Student: How does a binder grip a surface that mixes oily side chains, charged groups and exposed strand backbone? That is the problem for this nanobody, whose target is a DUF2835 domain-containing protein from Alteromonadaceae.

The target sequence: MQTFYFTLSLKYELCERLYIPGTNTVVMRADNGKRIQLPVRNLRPHVSPIGIKGRFRLIIDDNNKIKSFEKIA

The starting nanobody: EVQLVESGGGVVQPGGSLRLSCAASGFISDNPFPYWYRQAAGIERELIASILGDVVTEYVDSVKGRFTISRDNSENTMYLQMNSLRAEDTGLYYCAAADQFSLSGSTDKEYWGQGTLVTVSS

Folding the sequences together gives this model.
Amino acid sequence: MQTFYFTLSLKYELCERLYIPGTNTVVMRADNGKRIQLPVRNLRPHVSPIGIKGRFRLIIDDNNKIKSFEKIA
Amino acid sequence: EVQLVESGGGVVQPGGSLRLSCAASGFISDNPFPYWYRQAAGIERELIASILGDVVTEYVDSVKGRFTISRDNSENTMYLQMNSLRAEDTGLYYCAAADQFSLSGSTDKEYWGQGTLVTVSS
């Protein structure tokens, strides 16, 4: 079980690209600098009129399966 | 062309203070993720502090309460205020920046400064 934290402040215009057909993954840098690849489906629920803004917690299991990606602040 | 230029390093006695600056020129990203690393002799580079916008995202435990990262977006400049310096803080301090967010992965670039030397000795 691994935990990563992200502080995101993504503008709405960038978030529109999450819905482009053929776009399946994003690469983001966690607060500790690690590059983490996520399915776009984990980000889409967090899109709002101001984009994606806040602090998020990613939990993955020992098989690199995503357990959760939740806004925590 | 992106350039990161550190300044403010020098020789200081234990308990002293230094303020490092990292000035960026050129365009890094719509979502820049700037940070400070340090490297002592014979040791891997260690991420010590990072900031996103005006929110500090990381301090390594060894510097918490002593170092403060900050930025001035109007000057495109990041700072590291180092107080209560100790001999183990001696090393080469790098600023760096990368894209925080990339849809293609192939445009994910990381830029590094040249480093500024900090020596803490009695």

Tutor: Each kind of surface calls for its own chemistry. Every effect we discuss rests on how a structure prediction model scores the interface, so structures and outcomes alike are computed rather than measured. Residues are numbered sequentially along each chain, with no antibody scheme.

At the start, the binder's CDR3 loop pairs with the target strand carrying Val27 and Arg29. It also sets Phe101 among the target's Leu10, Leu14, Val26, Met28 and Leu43, and offers acidic side chains to target Arg29 and Arg35. CDR1 and CDR2 add contacts around target Thr7, Arg29 and Asp31.

Student: What does F33Y+T57K do, in CDR1 and CDR2?

Tutor: It is a poorer predicted binder than the parent, meaning the best design so far. Binder Phe33 rests against target Arg29 and Asp31, and binder Thr57 against Thr7 and Asp31. The substitutions add a hydroxyl and a long cationic chain, but the variant cannot be placed reliably, so its contacts are unknown and neither change can be singled out.

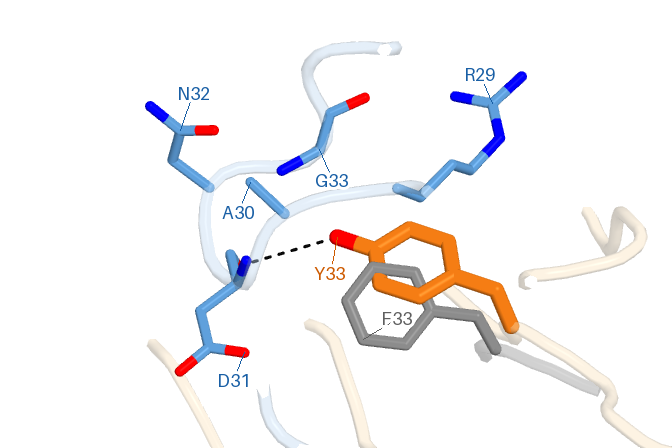
F33Y is shown near target Arg29, Asp31 and Asn32, with the old side chain gray, the new one orange and target residues blue. The close-ups each come from a single predicted structure, whose polar contacts are dashed; the discussion ignores those that don't recur across predictions.

Student: And P34M+F101L?

Tutor: Predicted affinity falls. Binder Pro34, in CDR1, has no consistent target contact, whereas Phe101 sits in the hydrophobic patch. Leucine may fill that patch less fully, or losing proline may loosen CDR1. With no dependable pose, both remain guesses.

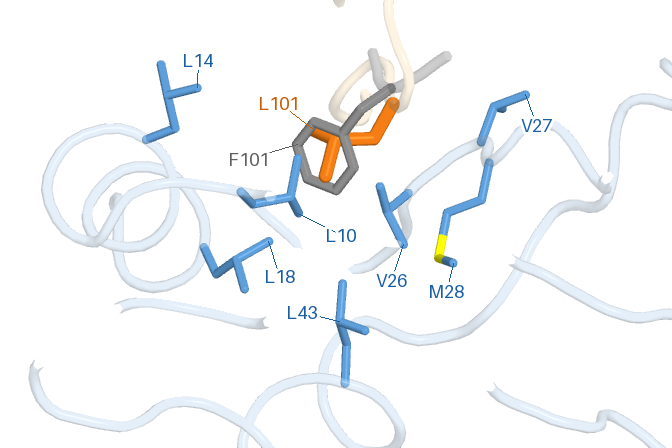
F101L is shown among target Leu10, Leu14, Val26, Met28 and Leu43.

Student: What about Q100M alone, in CDR3?

Tutor: It is far inferior by the score. Binder Gln100 hydrogen-bonds through its side chain to the backbone of target Thr7, and through its own backbone to that of Arg29. Methionine is similar in length but lacks the amide. The variant's placement is uncertain, though losing the bond to Thr7 is a plausible cause.

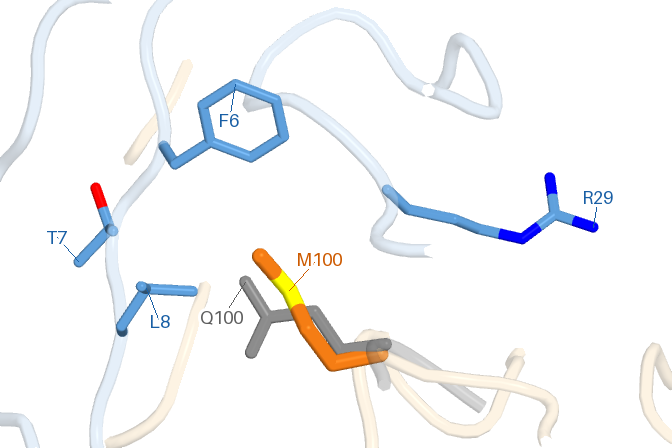
Q100M, laid onto the parent's pose, is shown beside target Phe6, Thr7, Leu8 and Arg29.

Student: How does F101M+D108F fare?

Tutor: Predicted affinity is essentially unchanged, and the parent stays. Binder Met101 keeps the old ring's contacts with target Leu10, Leu14, Val26 and Met28, though not Leu43. Binder Asp108 forms salt bridges with target Arg29 and Arg35, while Phe108 instead lies against Val27, Met28 and Arg35.

Elsewhere, binder Gln100 gains a hydrogen bond to the target's Ser9 backbone and touches Leu10, while binder Phe33 leaves Asp31 and Ala98 leaves Arg29. The gains may roughly offset the losses.

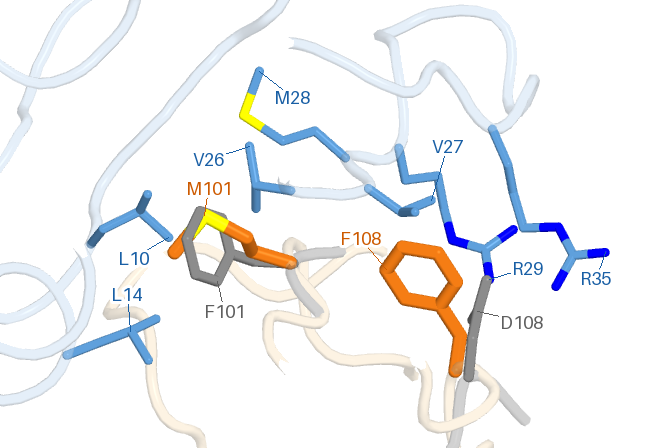
F101M+D108F is shown with target Leu10, Leu14, Val27, Met28, Arg29 and Arg35.

Student: What happens with F33V?

Tutor: This variant is inferior by the score. Valine is hydrophobic, but short and branched, so it probably cannot replace the broad face that the binder's ring offers target Arg29 and Asp31. No trustworthy pose confirms that explanation, but here the loss does belong to position 33.

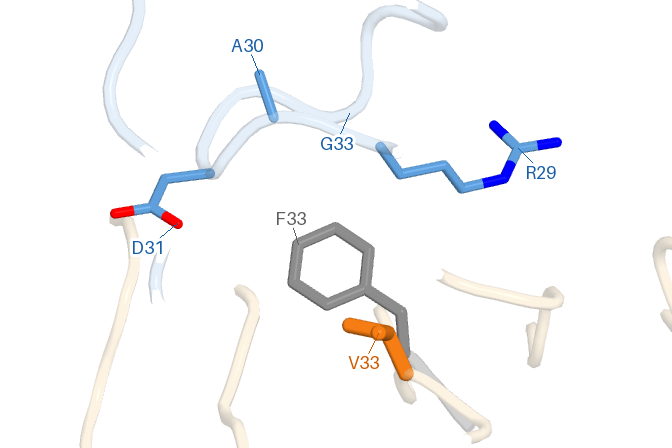
F33V is shown next to target Arg29, Ala30, Asp31 and Gly33.

Student: And F33N+S102K+E110M?

Tutor: Predicted affinity falls steeply. The binder gives up the Phe33 ring and the charge of Glu110, which pairs with target Arg29. Binder Ser102 bonds to target Val27 through backbone atoms, which lysine could in principle still do. Removing an acid and adding a base near target arginines may be unfavorable, but the new contacts are unresolved.

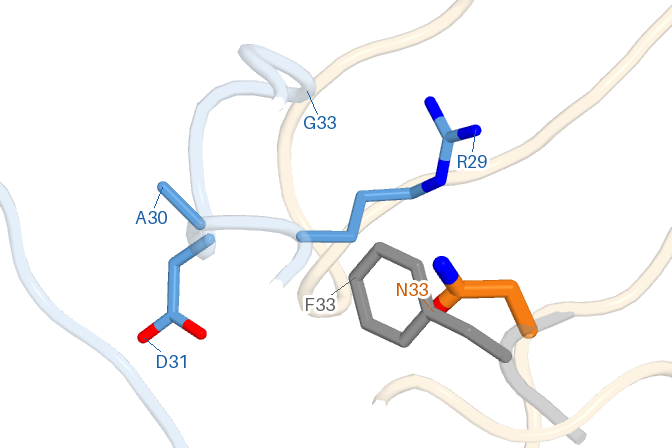
F33N is shown with target Arg29, Ala30, Asp31 and Gly33.

Student: What comes of F33I+A98G+S102R?

Tutor: It makes a poorer predicted binder. In the parent, Phe33 and CDR3's Ala98 both touch target Arg29, and both become smaller here, while arginine adds bulk opposite target Val27. Reduced packing around Arg29 could be responsible, but the pose is unreliable and the effects cannot be separated.

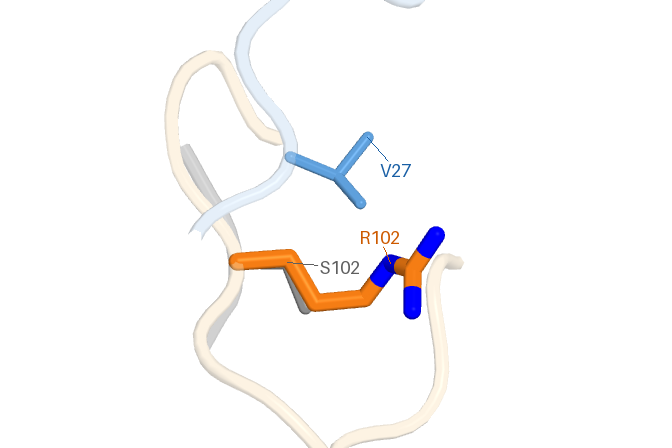
S102R is shown beside target Val27.

Student: How about T57L+L103E+D108Y?

Tutor: By the score it is far inferior. Binder Thr57 loses its hydroxyl near target Thr7 and Asp31. Binder Leu103, which lies against target Arg17 and Val26, becomes charged, and Tyr108 cannot form the aspartate's salt bridges. No clear placement emerges. Since the variant containing D108F holds level, I would hesitate to blame those bridges alone.

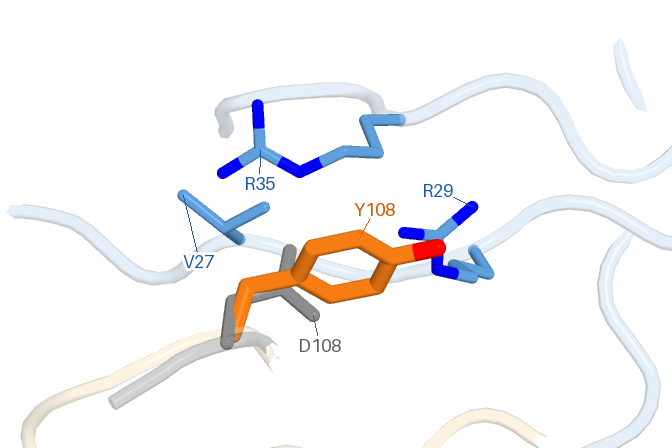
D108Y, laid onto the parent's pose, is shown near target Val27, Arg29 and Arg35.

Student: What does S50V do in CDR2?

Tutor: Predicted affinity drops. Binder Ser50 hydrogen-bonds to the backbone of target Asp31, and valine has no hydroxyl to offer. Although the new arrangement is uncertain, this suggests that a small polar side chain suits the spot.

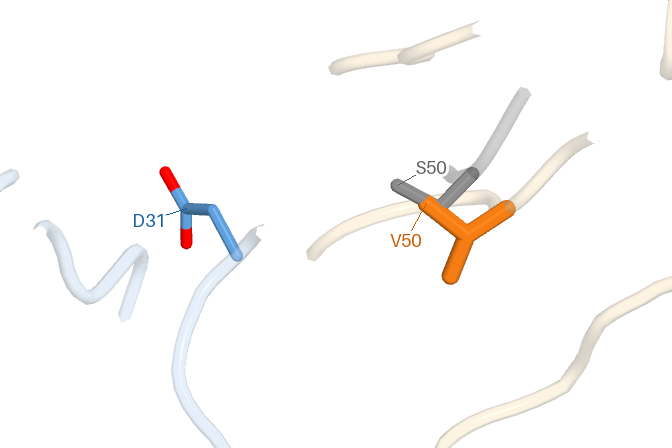
S50V is shown beside target Asp31.

Student: And T57F+F101S?

Tutor: That is a far poorer predicted binder. Serine at binder position 101 would leave the target's hydrophobic patch largely uncovered, and a ring at 57 might crowd target Thr7 and Asp31. Both are inferences from the parent, since the variant has no settled pose.

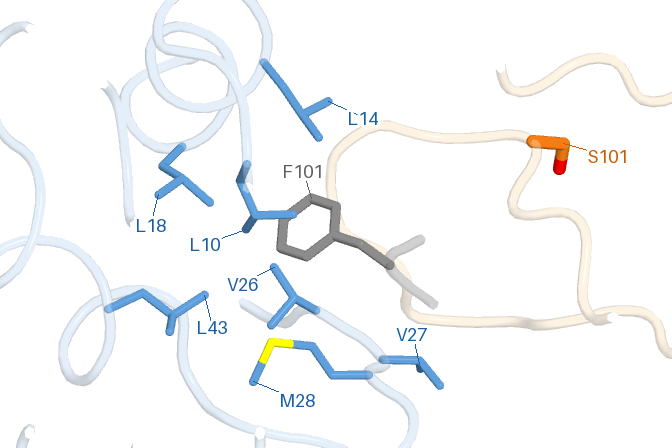
F101S, laid onto the parent's pose, is shown among target Leu10, Leu14, Val26, Met28 and Leu43.

Student: What of F33I+F101L together?

Tutor: The pair is inferior by the score. Both binder rings, one by target Arg29 and one in the hydrophobic patch, become smaller aliphatic groups. Their new contacts cannot be read with confidence, but hydrophobicity alone seems insufficient in at least one of these places.

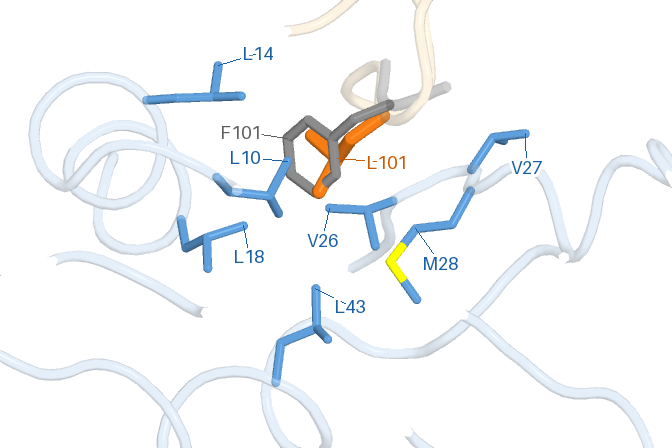
F101L is shown with target Leu10, Leu14, Leu18, Val26 and Met28.

Student: How does S102R+S104A turn out, in CDR3?

Tutor: Predicted affinity rises, and this becomes the parent. Binder Arg102 keeps the backbone bond to target Val27 and now also packs against it. Where Ser104 has no stable contact, Ala104 touches target Thr25 and pairs with its backbone. Binder Glu110 gains a salt bridge to target Arg35, while Leu103 loses contact with target Val26.

The loop appears to pair along more of the target strand, though either substitution could be responsible. Notice that S102R also occurs in an earlier, poorer variant, so a group's result need not apply to each member.

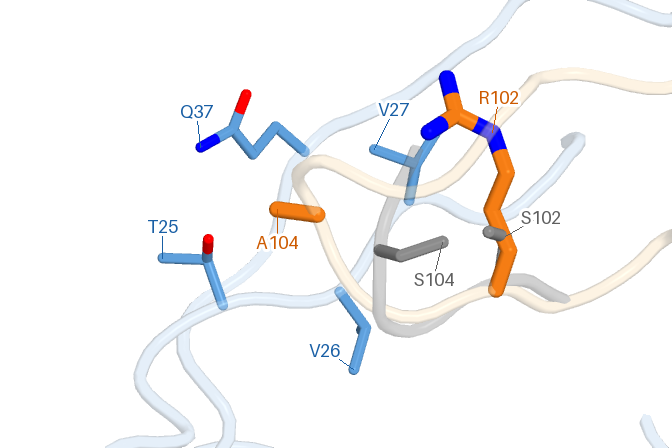
S102R+S104A is shown along target Thr25, Val26, Val27 and Gln37.

Student: From that parent, what does E58R+A98G+R102S do?

Tutor: Predicted affinity falls sharply. In CDR2, binder Glu58 lies against target Asn32, whereas Arg58 only grazes Asp31 and Asn32. Binder Gly98 loses alanine's contact with target Arg29, and Ser102 keeps the backbone bond to target Val27 but loses the packing. Contact thins at every changed position, and any of them may contribute.

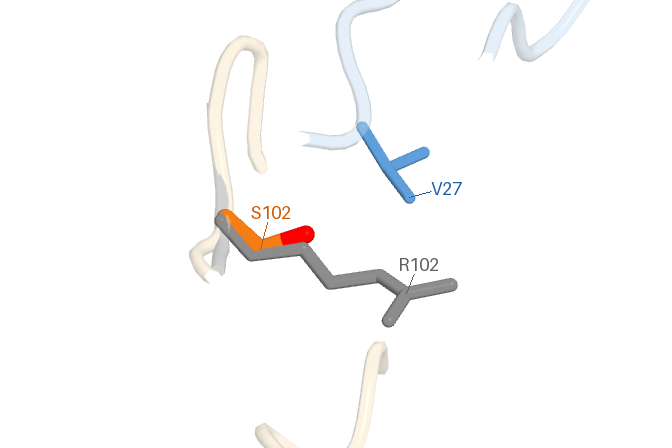
R102S is shown next to target Val27.

Student: And Y35Q, in CDR1?

Tutor: It is superior by the score and is carried forward. Binder Tyr35 only brushes target Arg29, and Gln35 only brushes Gly33, so direct contact explains little. However, the backbone of binder Asp99 gains a hydrogen bond to target Arg29, and binder Gln100 gains one to that arginine's backbone. Removing the bulky ring may let CDR3 settle more closely.

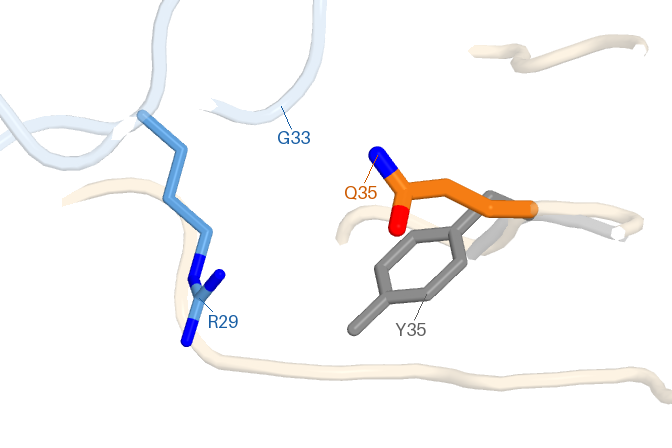
Y35Q is shown near target Arg29 and Gly33.

Student: What happens with N31D+S106E?

Tutor: The variant is a much poorer predicted binder. In CDR1, binder Asn31 lightly touches target Ser9 and Leu10, and Asp31 lightly touches Leu10 and Leu14. In CDR3, Glu106 forms a salt bridge with target Arg17, where serine has no lasting contact. Binder Glu58 gains contact with target Asn32, but binder Val55 leaves Thr7, and the newly gained hydrogen bonds to Arg29 disappear. A new salt bridge does not guarantee a net gain.

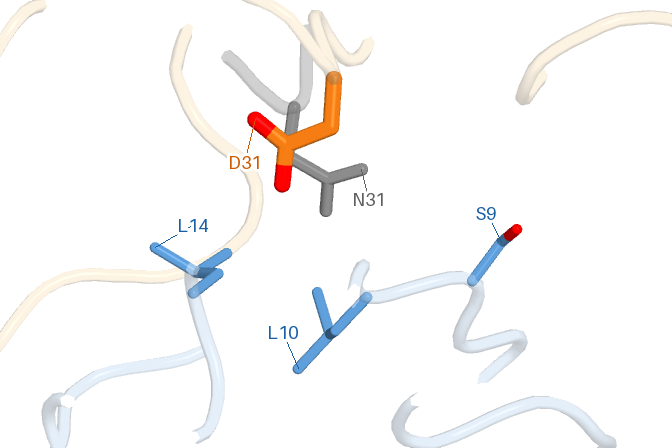
N31D is shown beside target Ser9, Leu10 and Leu14.

Student: What about N31D by itself?

Tutor: It too is far inferior by the score, so this substitution suffices for a large loss. It has no reliable pose, and the faint contacts of binder Asn31 hardly explain the size of the effect. Perhaps a charge is costly beside the target's leucines, or the amide helps shape CDR1.

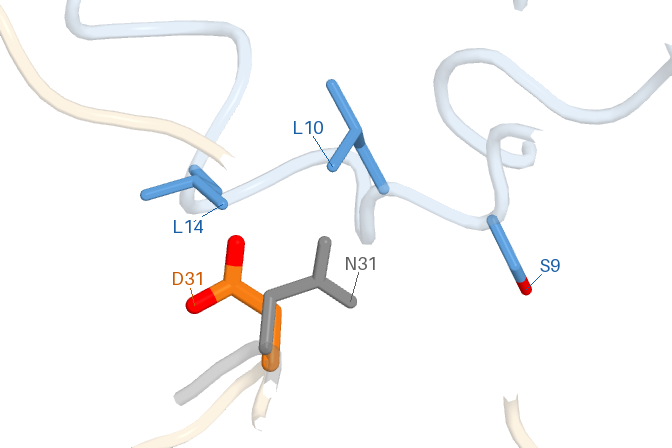
N31D alone is shown with target Ser9, Leu10 and Leu14.

Student: How does E58F+A98G+S106E fare?

Tutor: It is a better predicted binder and becomes the parent. Binder Glu58 only skims target Asp31 in the preceding parent, while Phe58 rests against Asn32. Binder Glu106 again pairs with target Arg17, and Leu103 gains contact with target Thr23. Meanwhile, target Arg29 loses its contact with binder position 98, its hydrogen bond with Asp99 and its salt bridge with Asp108.

The ring and the new charge pair plausibly outweigh those losses, but neither is isolated. A98G occurs in both better and poorer variants, so it may simply be tolerated here.

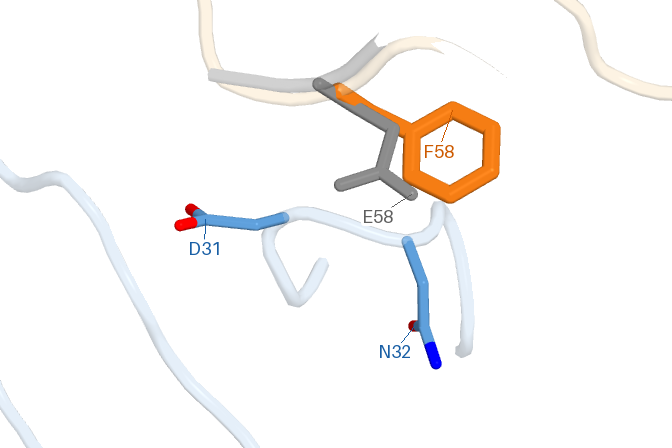
E58F is shown beside target Asp31 and Asn32.

Student: And F101W?

Tutor: Predicted affinity declines, so the parent stays. Binder Phe101 now touches target Leu10, Leu14, Leu18, Val26 and Met28. Tryptophan keeps all of these and adds Arg17, so the contacts alone do not explain the loss. Its larger ring or polar NH may fit the patch less comfortably.

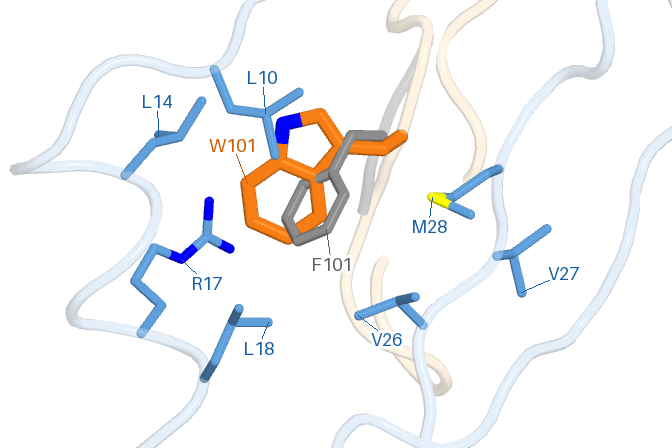
F101W is shown among target Leu10, Leu14, Arg17, Leu18, Val26 and Met28.

Student: Which design is best overall?

Tutor: The one carrying Y35Q+E58F+A98G+S102R+S104A+S106E. It is far superior to the start by the score, and its interface is predicted with moderate confidence.

Its sequence: EVQLVESGGGVVQPGGSLRLSCAASGFISDNPFPQWYRQAAGIERELIASILGDVVTFYVDSVKGRFTISRDNSENTMYLQMNSLRAEDTGLYYCAAGDQFRLAGETDKEYWGQGTLVTVSS

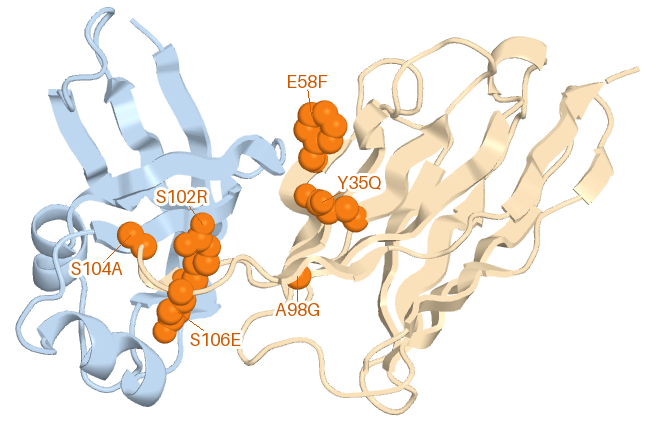
The whole final complex is shown with the target pale blue, the binder pale orange and the side chains that differ from the start as orange spheres.

Student: So what does this target want from a binder?

Tutor: The predictions favor a CDR3 that pairs backbone to backbone with the target strand, through binder Gln100, Arg102 and Ala104 opposite Arg29, Val27 and Thr25. They favor an amide at 100 that can also reach target backbone, and phenylalanine at 101 for the hydrophobic patch, although methionine holds level alongside D108F. In the best design, binder Glu106 meets target Arg17, Asp108 meets Arg35, and Glu110 meets Arg29 and Arg35, with the acid at 108 apparently negotiable.

Outside CDR3, they favor the binder's Phe33 against target Arg29, the Ser50 hydroxyl at the backbone of target Asp31, and glutamine over tyrosine at 35. Binder Leu52 and Thr57 cover target Thr7, while Phe58 and framework Leu47 cover Asn32, though their separate contributions are unknown.

The clearest things to avoid in the binder are aspartate at 31 and methionine at 100, followed by valine at 33 or 50 and tryptophan at 101. Each lowers predicted affinity on its own.